Fitting a minibinder to a GAF domain-containing protein

The starting design is a 69-residue minibinder that rests its first two helices against a largely helical surface of its target, a GAF domain-containing protein.

Starting design: MRPLTPMEKLAASITAEWKANGGYLDLTDVEAKALLDAFRLYIRTYGPDSDKSRRPLIAYNLIADQVAQ

Target: MNQLLLESAAGLFEESENNISLLSNASAFVKAYVEDLNWAGFYLFENNHLILGPFQGLPACVKIEVGKGVCGTSFKEEKTLNVADVHQFDGHIACDSNSNSELVIPLIKNGVKIGVFDIDSPIHNRFDLETEQFLTEISKLILKYYQI

In silico complex, binder last:
Amino acid sequence: MNQLLLESAAGLFEESENNISLLSNASAFVKAYVEDLNWAGFYLFENNHLILGPFQGLPACVKIEVGKGVCGTSFKEEKTLNVADVHQFDGHIACDSNSNSELVIPLIKNGVKIGVFDIDSPIHNRFDLETEQFLTEISKLILKYYQI
Amino acid sequence: MRPLTPMEKLAASITAEWKANGGYLDLTDVEAKALLDAFRLYIRTYGPDSDKSRRPLIAYNLIADQVAQ
Repeated sequence: MNQLLLESAAGLFEESENNISLLSNASAFVKAYVEDLNWAGFYLFENNHLILGPFQGLPACVKIEVGKGVCGTSFKEEKTLNVADVHQFDGHIACDSNSNSELVIPLIKNGVKIGVFDIDSPIHNRFDLETEQFLTEISKLILKYYQI
Repeated sequence: MRPLTPMEKLAASITAEWKANGGYLDLTDVEAKALLDAFRLYIRTYGPDSDKSRRPLIAYNLIADQVAQ
């Protein structure tokens, strides 16, 4: 079922000219074909901060400190964080007041910490196991085509 | 001569599945939409007469015909 979506994503990502087009279309793909999301995008590690990269959704925070919020914590700990209610997360940074749940997947390729893949939903507990697994597979496809 | 791109391989597998199922594809609405969008973009990128678009165009038409019923 989700295998065809993954194959569609792989075909799309392979056509990318550079990292910006890759991440832009990855954001668009996820926002278009995963239901009930209000934001999908990337924060990229630059000069000791996470800086807003390509995304789909409303305007967002431009800079996030490592270790702060869901994104900063996921990046620092190198762990996927699946937050059923962002308002219960210690140190949550409310960049979009419409978000109620959030999935953040750290992007690491060949030991290089690139940044994070950040997906938000206005629904609590939106990122069930199946959805997390799908987005994790999407992140692996992104890393396959990402150029260091 | 040249290896198929991932999109061409996907198109070929869709056509093969259609044939194996006796002229039917078991697709959800989201899968059909994603595949139609992907093949249409690819065909527009390379042109409908290009070698790269041959398999995507076949698969596109199979899905589009089934969705239209």

From binder helix 1, Pro6, Met7 and Leu10 lie along the target's Glu14, Gly11, Ser8 and Glu7. On helix 2, Val30 and Glu31 meet target Leu5 and Leu4, Ala34 and Asp37 meet target Tyr33, and Tyr42 and Tyr46 meet target Glu15.

All structures and outcomes here come from computational prediction, with nothing measured in an experiment. Each step alters the template, meaning the best design so far.

What does T45R do on binder helix 2? It is expected to help, and it enters the template. Thr45 has no lasting contact with the target, whereas arginine forms salt bridges with target Glu15 and Glu17 and a hydrogen bond to the Glu15 backbone. A long, positive side chain appears well matched to this acidic spot.

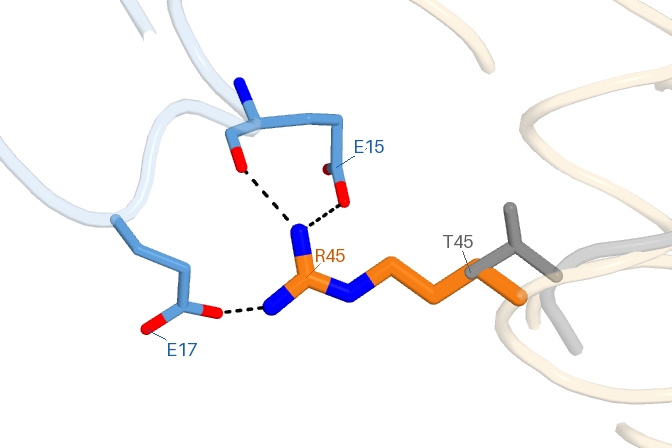
T45R beside target Glu15 and Glu17, with the old side chain gray, the new one orange and target residues blue. Each close-up shows one of several predicted models, with close polar atoms joined by dashes; the text goes by what most predictions agree on, which may be fewer bonds.

How does Y46H fare next door? This substitution is also expected to help and is kept. Like tyrosine, histidine lies against target Glu15 and hydrogen bonds to it. The smaller ring may fit more comfortably, but the unchanged contacts do not explain the gain.

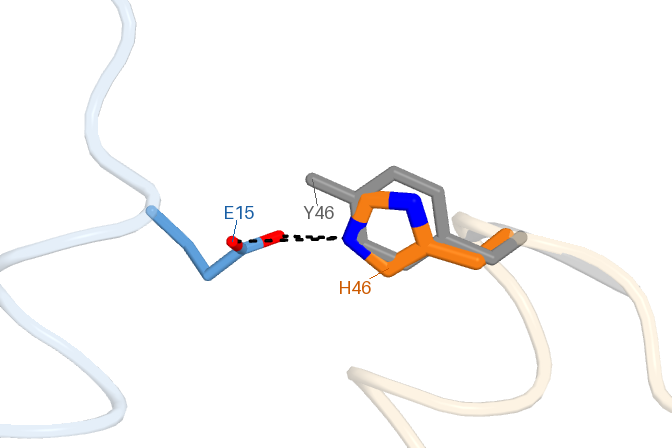
Y46H with target Glu15.

What follows from V30F, near the start of helix 2? It is expected to hurt badly, so valine stays. In the template, binder Val30 now rests on target Tyr33. Phenylalanine keeps that contact and also reaches target Glu35. Its large ring may be awkward to house here, and an acidic neighbor offers it little.

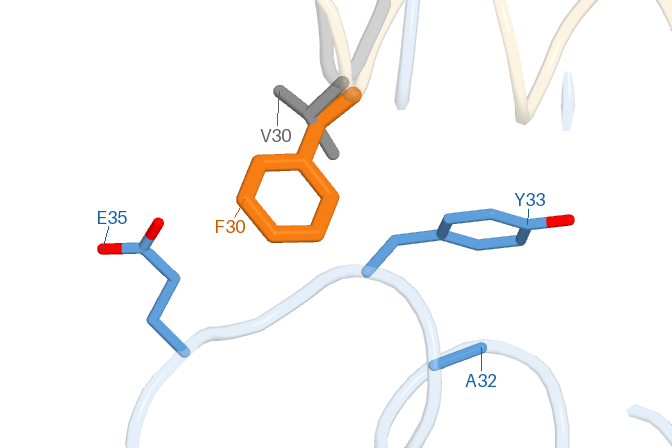
V30F with target Ala32, Tyr33 and Glu35.

What happens when P6K on helix 1 is paired with S53G on helix 3? Together they are expected to help, and both carry forward. Binder Pro6 simply touches target Glu14. Lys6 retains that contact, adds a backbone hydrogen bond to it and reaches target Ala10, although it comes near the like charge of target Lys144. Binder position 53 has no stable target contact with either residue. The visible changes are at position 6, but this step cannot divide the credit.

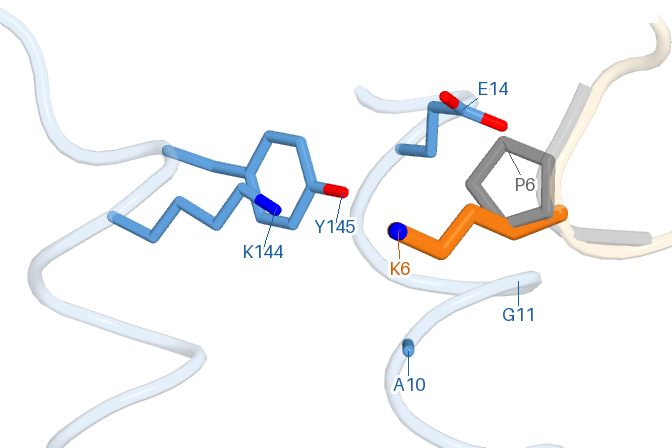
P6K with target Ala10, Gly11, Glu14, Lys144 and Tyr145.

Does the charge reversal D65R on helix 3 matter? It is expected to make little difference, and the template keeps Asp65. Neither side chain settles against the target, which probably explains why either charge is tolerated.

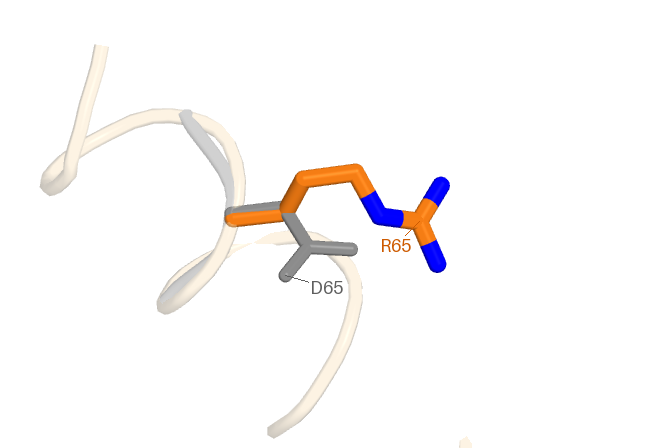
D65R, with no target residue near enough to draw.

How about M7H on helix 1? Histidine is expected to hurt and is not retained. Binder Met7 covers target Gly11. Histidine does too, while also touching target Ser8 and hydrogen bonding to the backbone of target Leu12, and binder Leu10 picks up contact with that same serine. The added contacts do not account for the loss. Perhaps flexible, nonpolar methionine suits the surface over a glycine better than a rigid, polar ring.

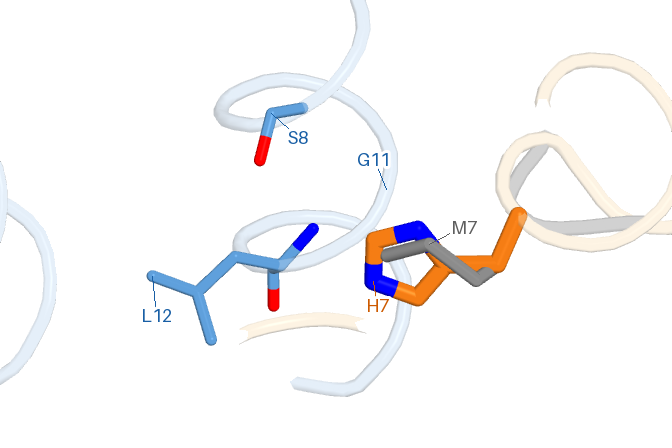
M7H with target Ser8, Gly11 and Leu12.

What is the effect of A12E on the same helix? The expected effect is neutral, so binder Ala12 remains. Neither alanine nor glutamate makes a consistent target contact, suggesting that this position lies outside the interface even though its helix takes part.

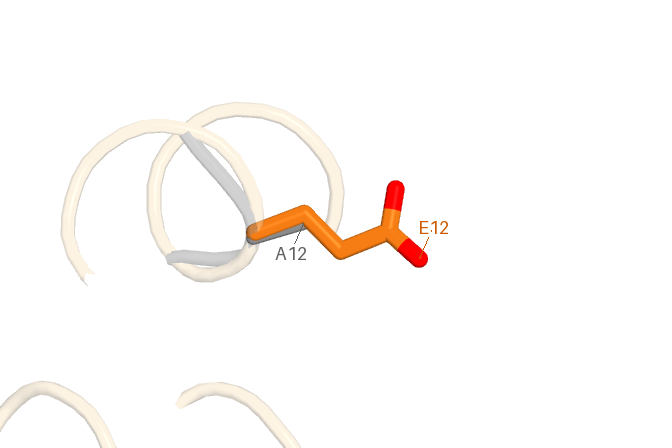
A12E, with no target residue close enough to show.

What comes of T5K, in the loop before helix 1? It is expected to hurt, and the template is unchanged. Binder Thr5 only grazes target Glu14, while Lys5 lies against target Glu7 and makes a backbone hydrogen bond to it. Its neighbors shift too: binder Arg2 gains a backbone hydrogen bond to target Gln3, and binder Leu4 meets target Leu6 and Glu7. Meanwhile, binder Lys6 loses its hold on target Ala10 and Glu14. The new arrangement seems a poor trade for the old.

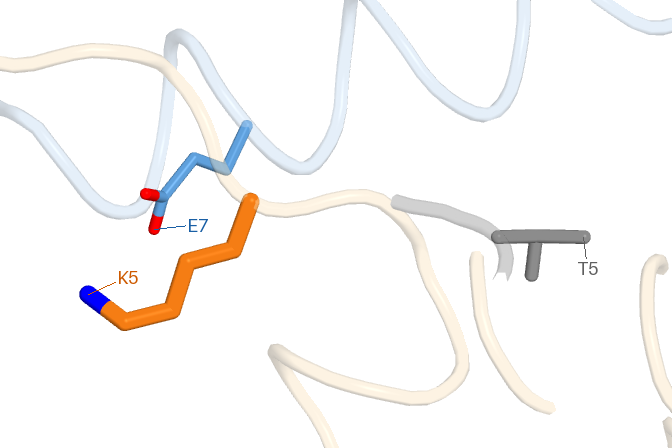
T5K near target Glu7, with the old binder laid onto the new pose.

What changes with R45K on helix 2? It is expected neither to help nor to hurt, and arginine stays. Lysine reproduces the salt bridges to target Glu15 and Glu17 and the hydrogen bond to the Glu15 backbone, though binder His46 no longer nestles against that residue. Positive charge with enough reach appears to be the shared feature that counts.

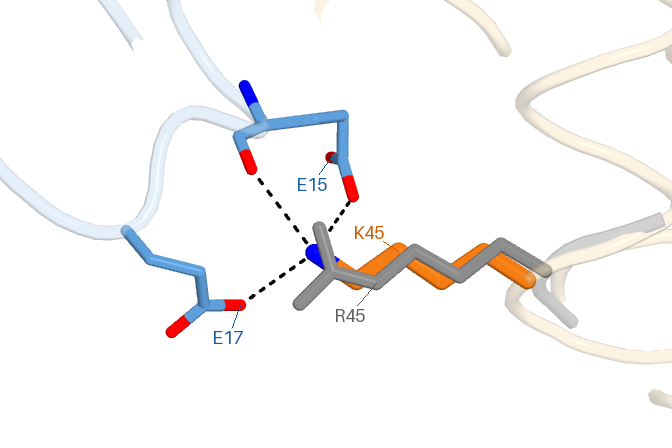
R45K with target Glu15 and Glu17.

And Y42K, one helical turn away? This step is expected to hurt, so binder Tyr42 is retained. Both side chains lie against target Glu15, and lysine adds a salt bridge to it. Since binder Arg45 already pairs with that glutamate, another charge may add too little to make up for losing the broad aromatic ring.

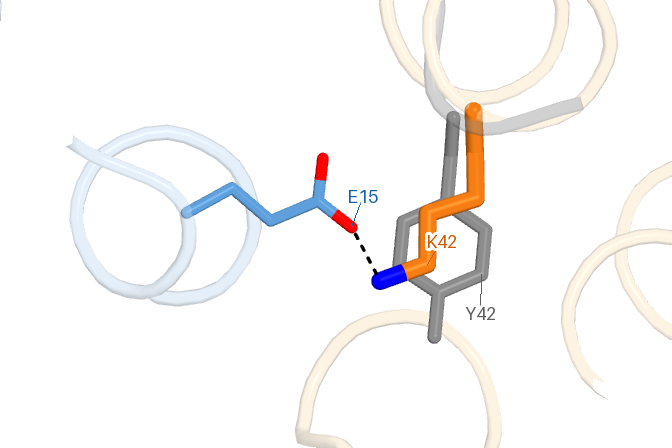
Y42K with target Glu15.

How does helix 2 respond to A34L? Leucine is expected to hurt severely and is dropped. Binder Ala34 touches only target Tyr33, while leucine also presses on target Leu4, Leu5, Ser8 and Phe29, and binder Leu35 reaches target Leu4. However, binder Val30 and Asp37 lose their packing against target Tyr33, as does binder His46 against target Glu15. The extra bulk probably wedges the helix out of its seat.

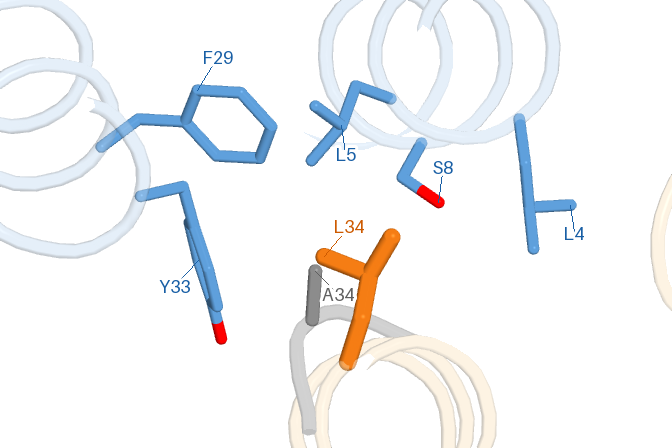
A34L with target Leu4, Leu5, Ser8, Phe29 and Tyr33.

What about K33R together with A34E? The pair is expected to hurt, and neither is kept. Binder Arg33 preserves lysine's contact with target Tyr33 and adds a hydrogen bond to the backbone of target Ala32. Binder Glu34 extends beyond target Tyr33 to Leu5 and Phe29 and hydrogen bonds to target Ser8. Binder Leu10 gains contact with that serine, while binder His46 loses its packing on target Glu15. A larger, charged residue among nonpolar groups is a plausible cause, though this step does not isolate it.

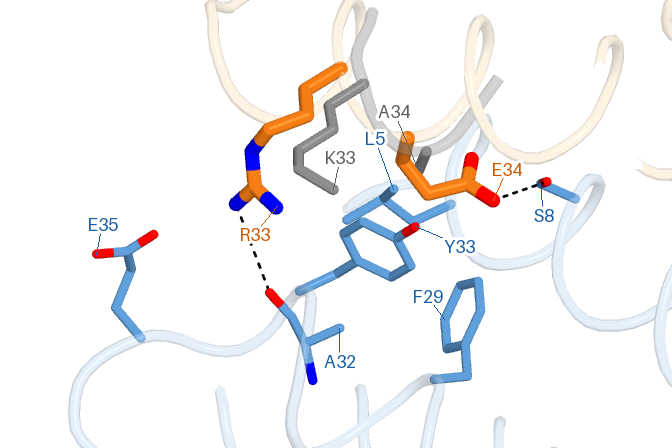
K33R and A34E with target Leu5, Ser8, Phe29, Ala32, Tyr33 and Glu35.

Where does K33A alone leave the design? It is expected to leave things much as they are, and Lys33 stays in the template. Lysine leans on target Tyr33, which alanine scarcely reaches, so that particular contact seems to contribute little.

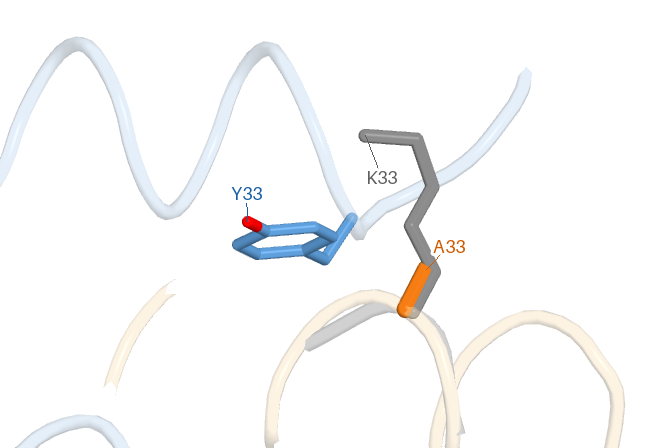
K33A with target Tyr33.

What does L41F bring to helix 2? No appreciable change is expected, and leucine remains. Binder Leu41 just brushes target Leu12. Phenylalanine sits against both Leu12 and Glu15 of the target, and binder Arg45 gains packing against that glutamate. The ring is accommodated, but the contacts do not show why it brings no benefit.

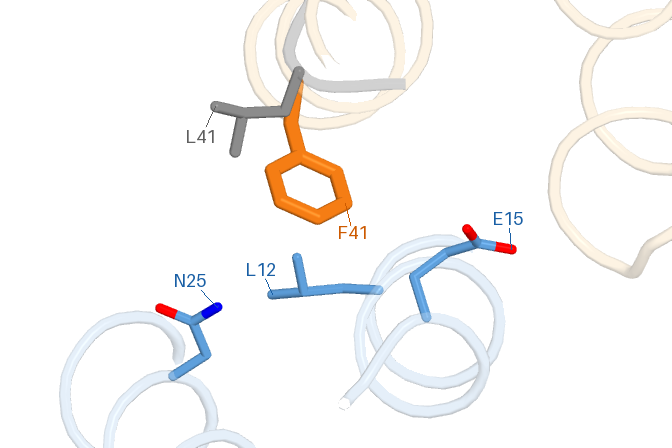
L41F with target Leu12, Glu15 and Asn25.

How does A38V turn out, in the middle of helix 2? Valine is expected to help and joins the template. Binder Ala38 makes no persistent target contact, whereas valine reaches target Ser8. Its short branches probably fill a gap without displacing the surrounding contacts.

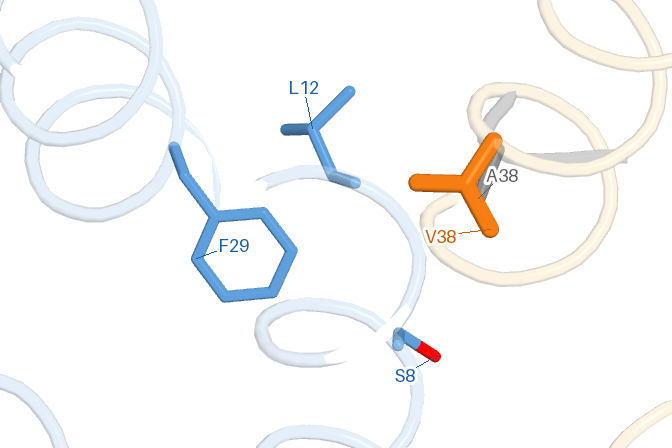
A38V with target Ser8, Leu12 and Phe29.

What results from L27I, in the loop before helix 2? The design is expected to perform about equally, so the template keeps leucine. Isoleucine turns a glancing touch on target Leu4 into fuller contact, and binder Val30 gains contact with target Leu5. Either nonpolar shape seems adequate here.

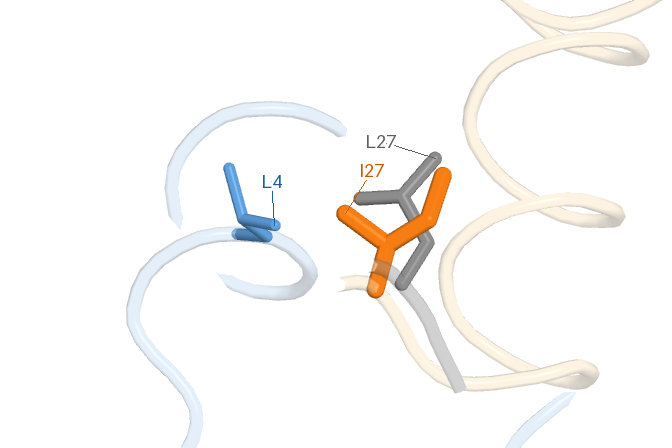
L27I with target Leu4.

What does R45K do with Val38 now in the template? It is again expected to be neutral, and Arg45 remains. Lysine keeps the salt bridges to target Glu15 and Glu17 and the backbone hydrogen bond, while binder His46 again loses packing on target Glu15. The two basic residues appear interchangeable in both backgrounds.

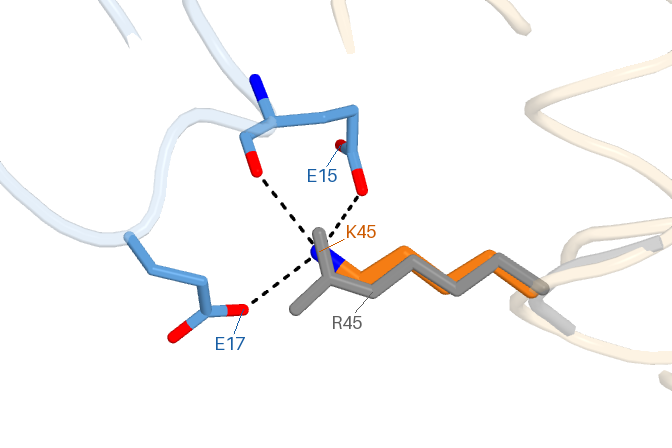
R45K beside target Glu15 and Glu17.

The best design overall carries P6K, A38V, T45R, Y46H and S53G. It is predicted to be far better than the start, and its interface is modelled with confidence.

Final design: MRPLTKMEKLAASITAEWKANGGYLDLTDVEAKALLDVFRLYIRRHGPDSDKGRRPLIAYNLIADQVAQ

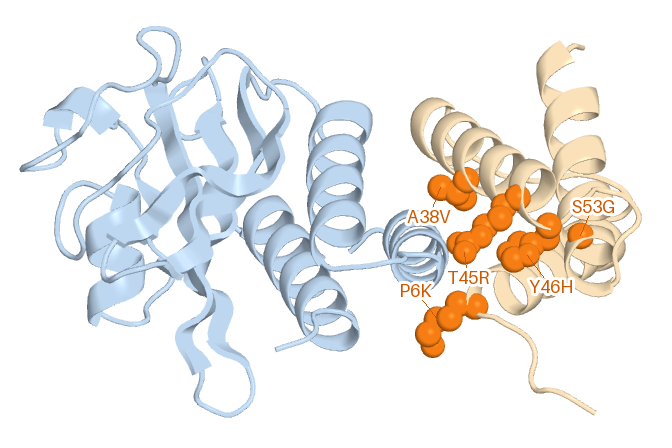
The whole final complex, with the target pale blue, the binder pale orange and side chains that differ from the start as orange spheres.

Against this target, the predictions favor a long, positive side chain at binder position 45, facing target Glu15 and Glu17, with tyrosine at 42 and histidine at 46 alongside. Farther along the interface they favor modest sizes: binder Val38 against target Ser8, and binder Val30 and Ala34 against target Tyr33. Helix 1 does best with Met7 over target Gly11 and with Lys6 beside target Glu14, the latter tested only together with Gly53. Binder Leu10 rests on target Glu7 and Ser8, and binder Glu31 and Asp37 hydrogen bond to target Asn2 and Tyr33 respectively, but no step tests their importance.

The predictions disfavor phenylalanine at binder position 30, added bulk at 34, histidine at 7 and lysine at 5 or 42, while positions 12, 27, 33, 41 and 65 tolerate the single substitutions tried. Extra contacts alone are a poor guide, since every disfavored variant makes some. It also matters what a new side chain replaces and which neighboring contacts it disturbs.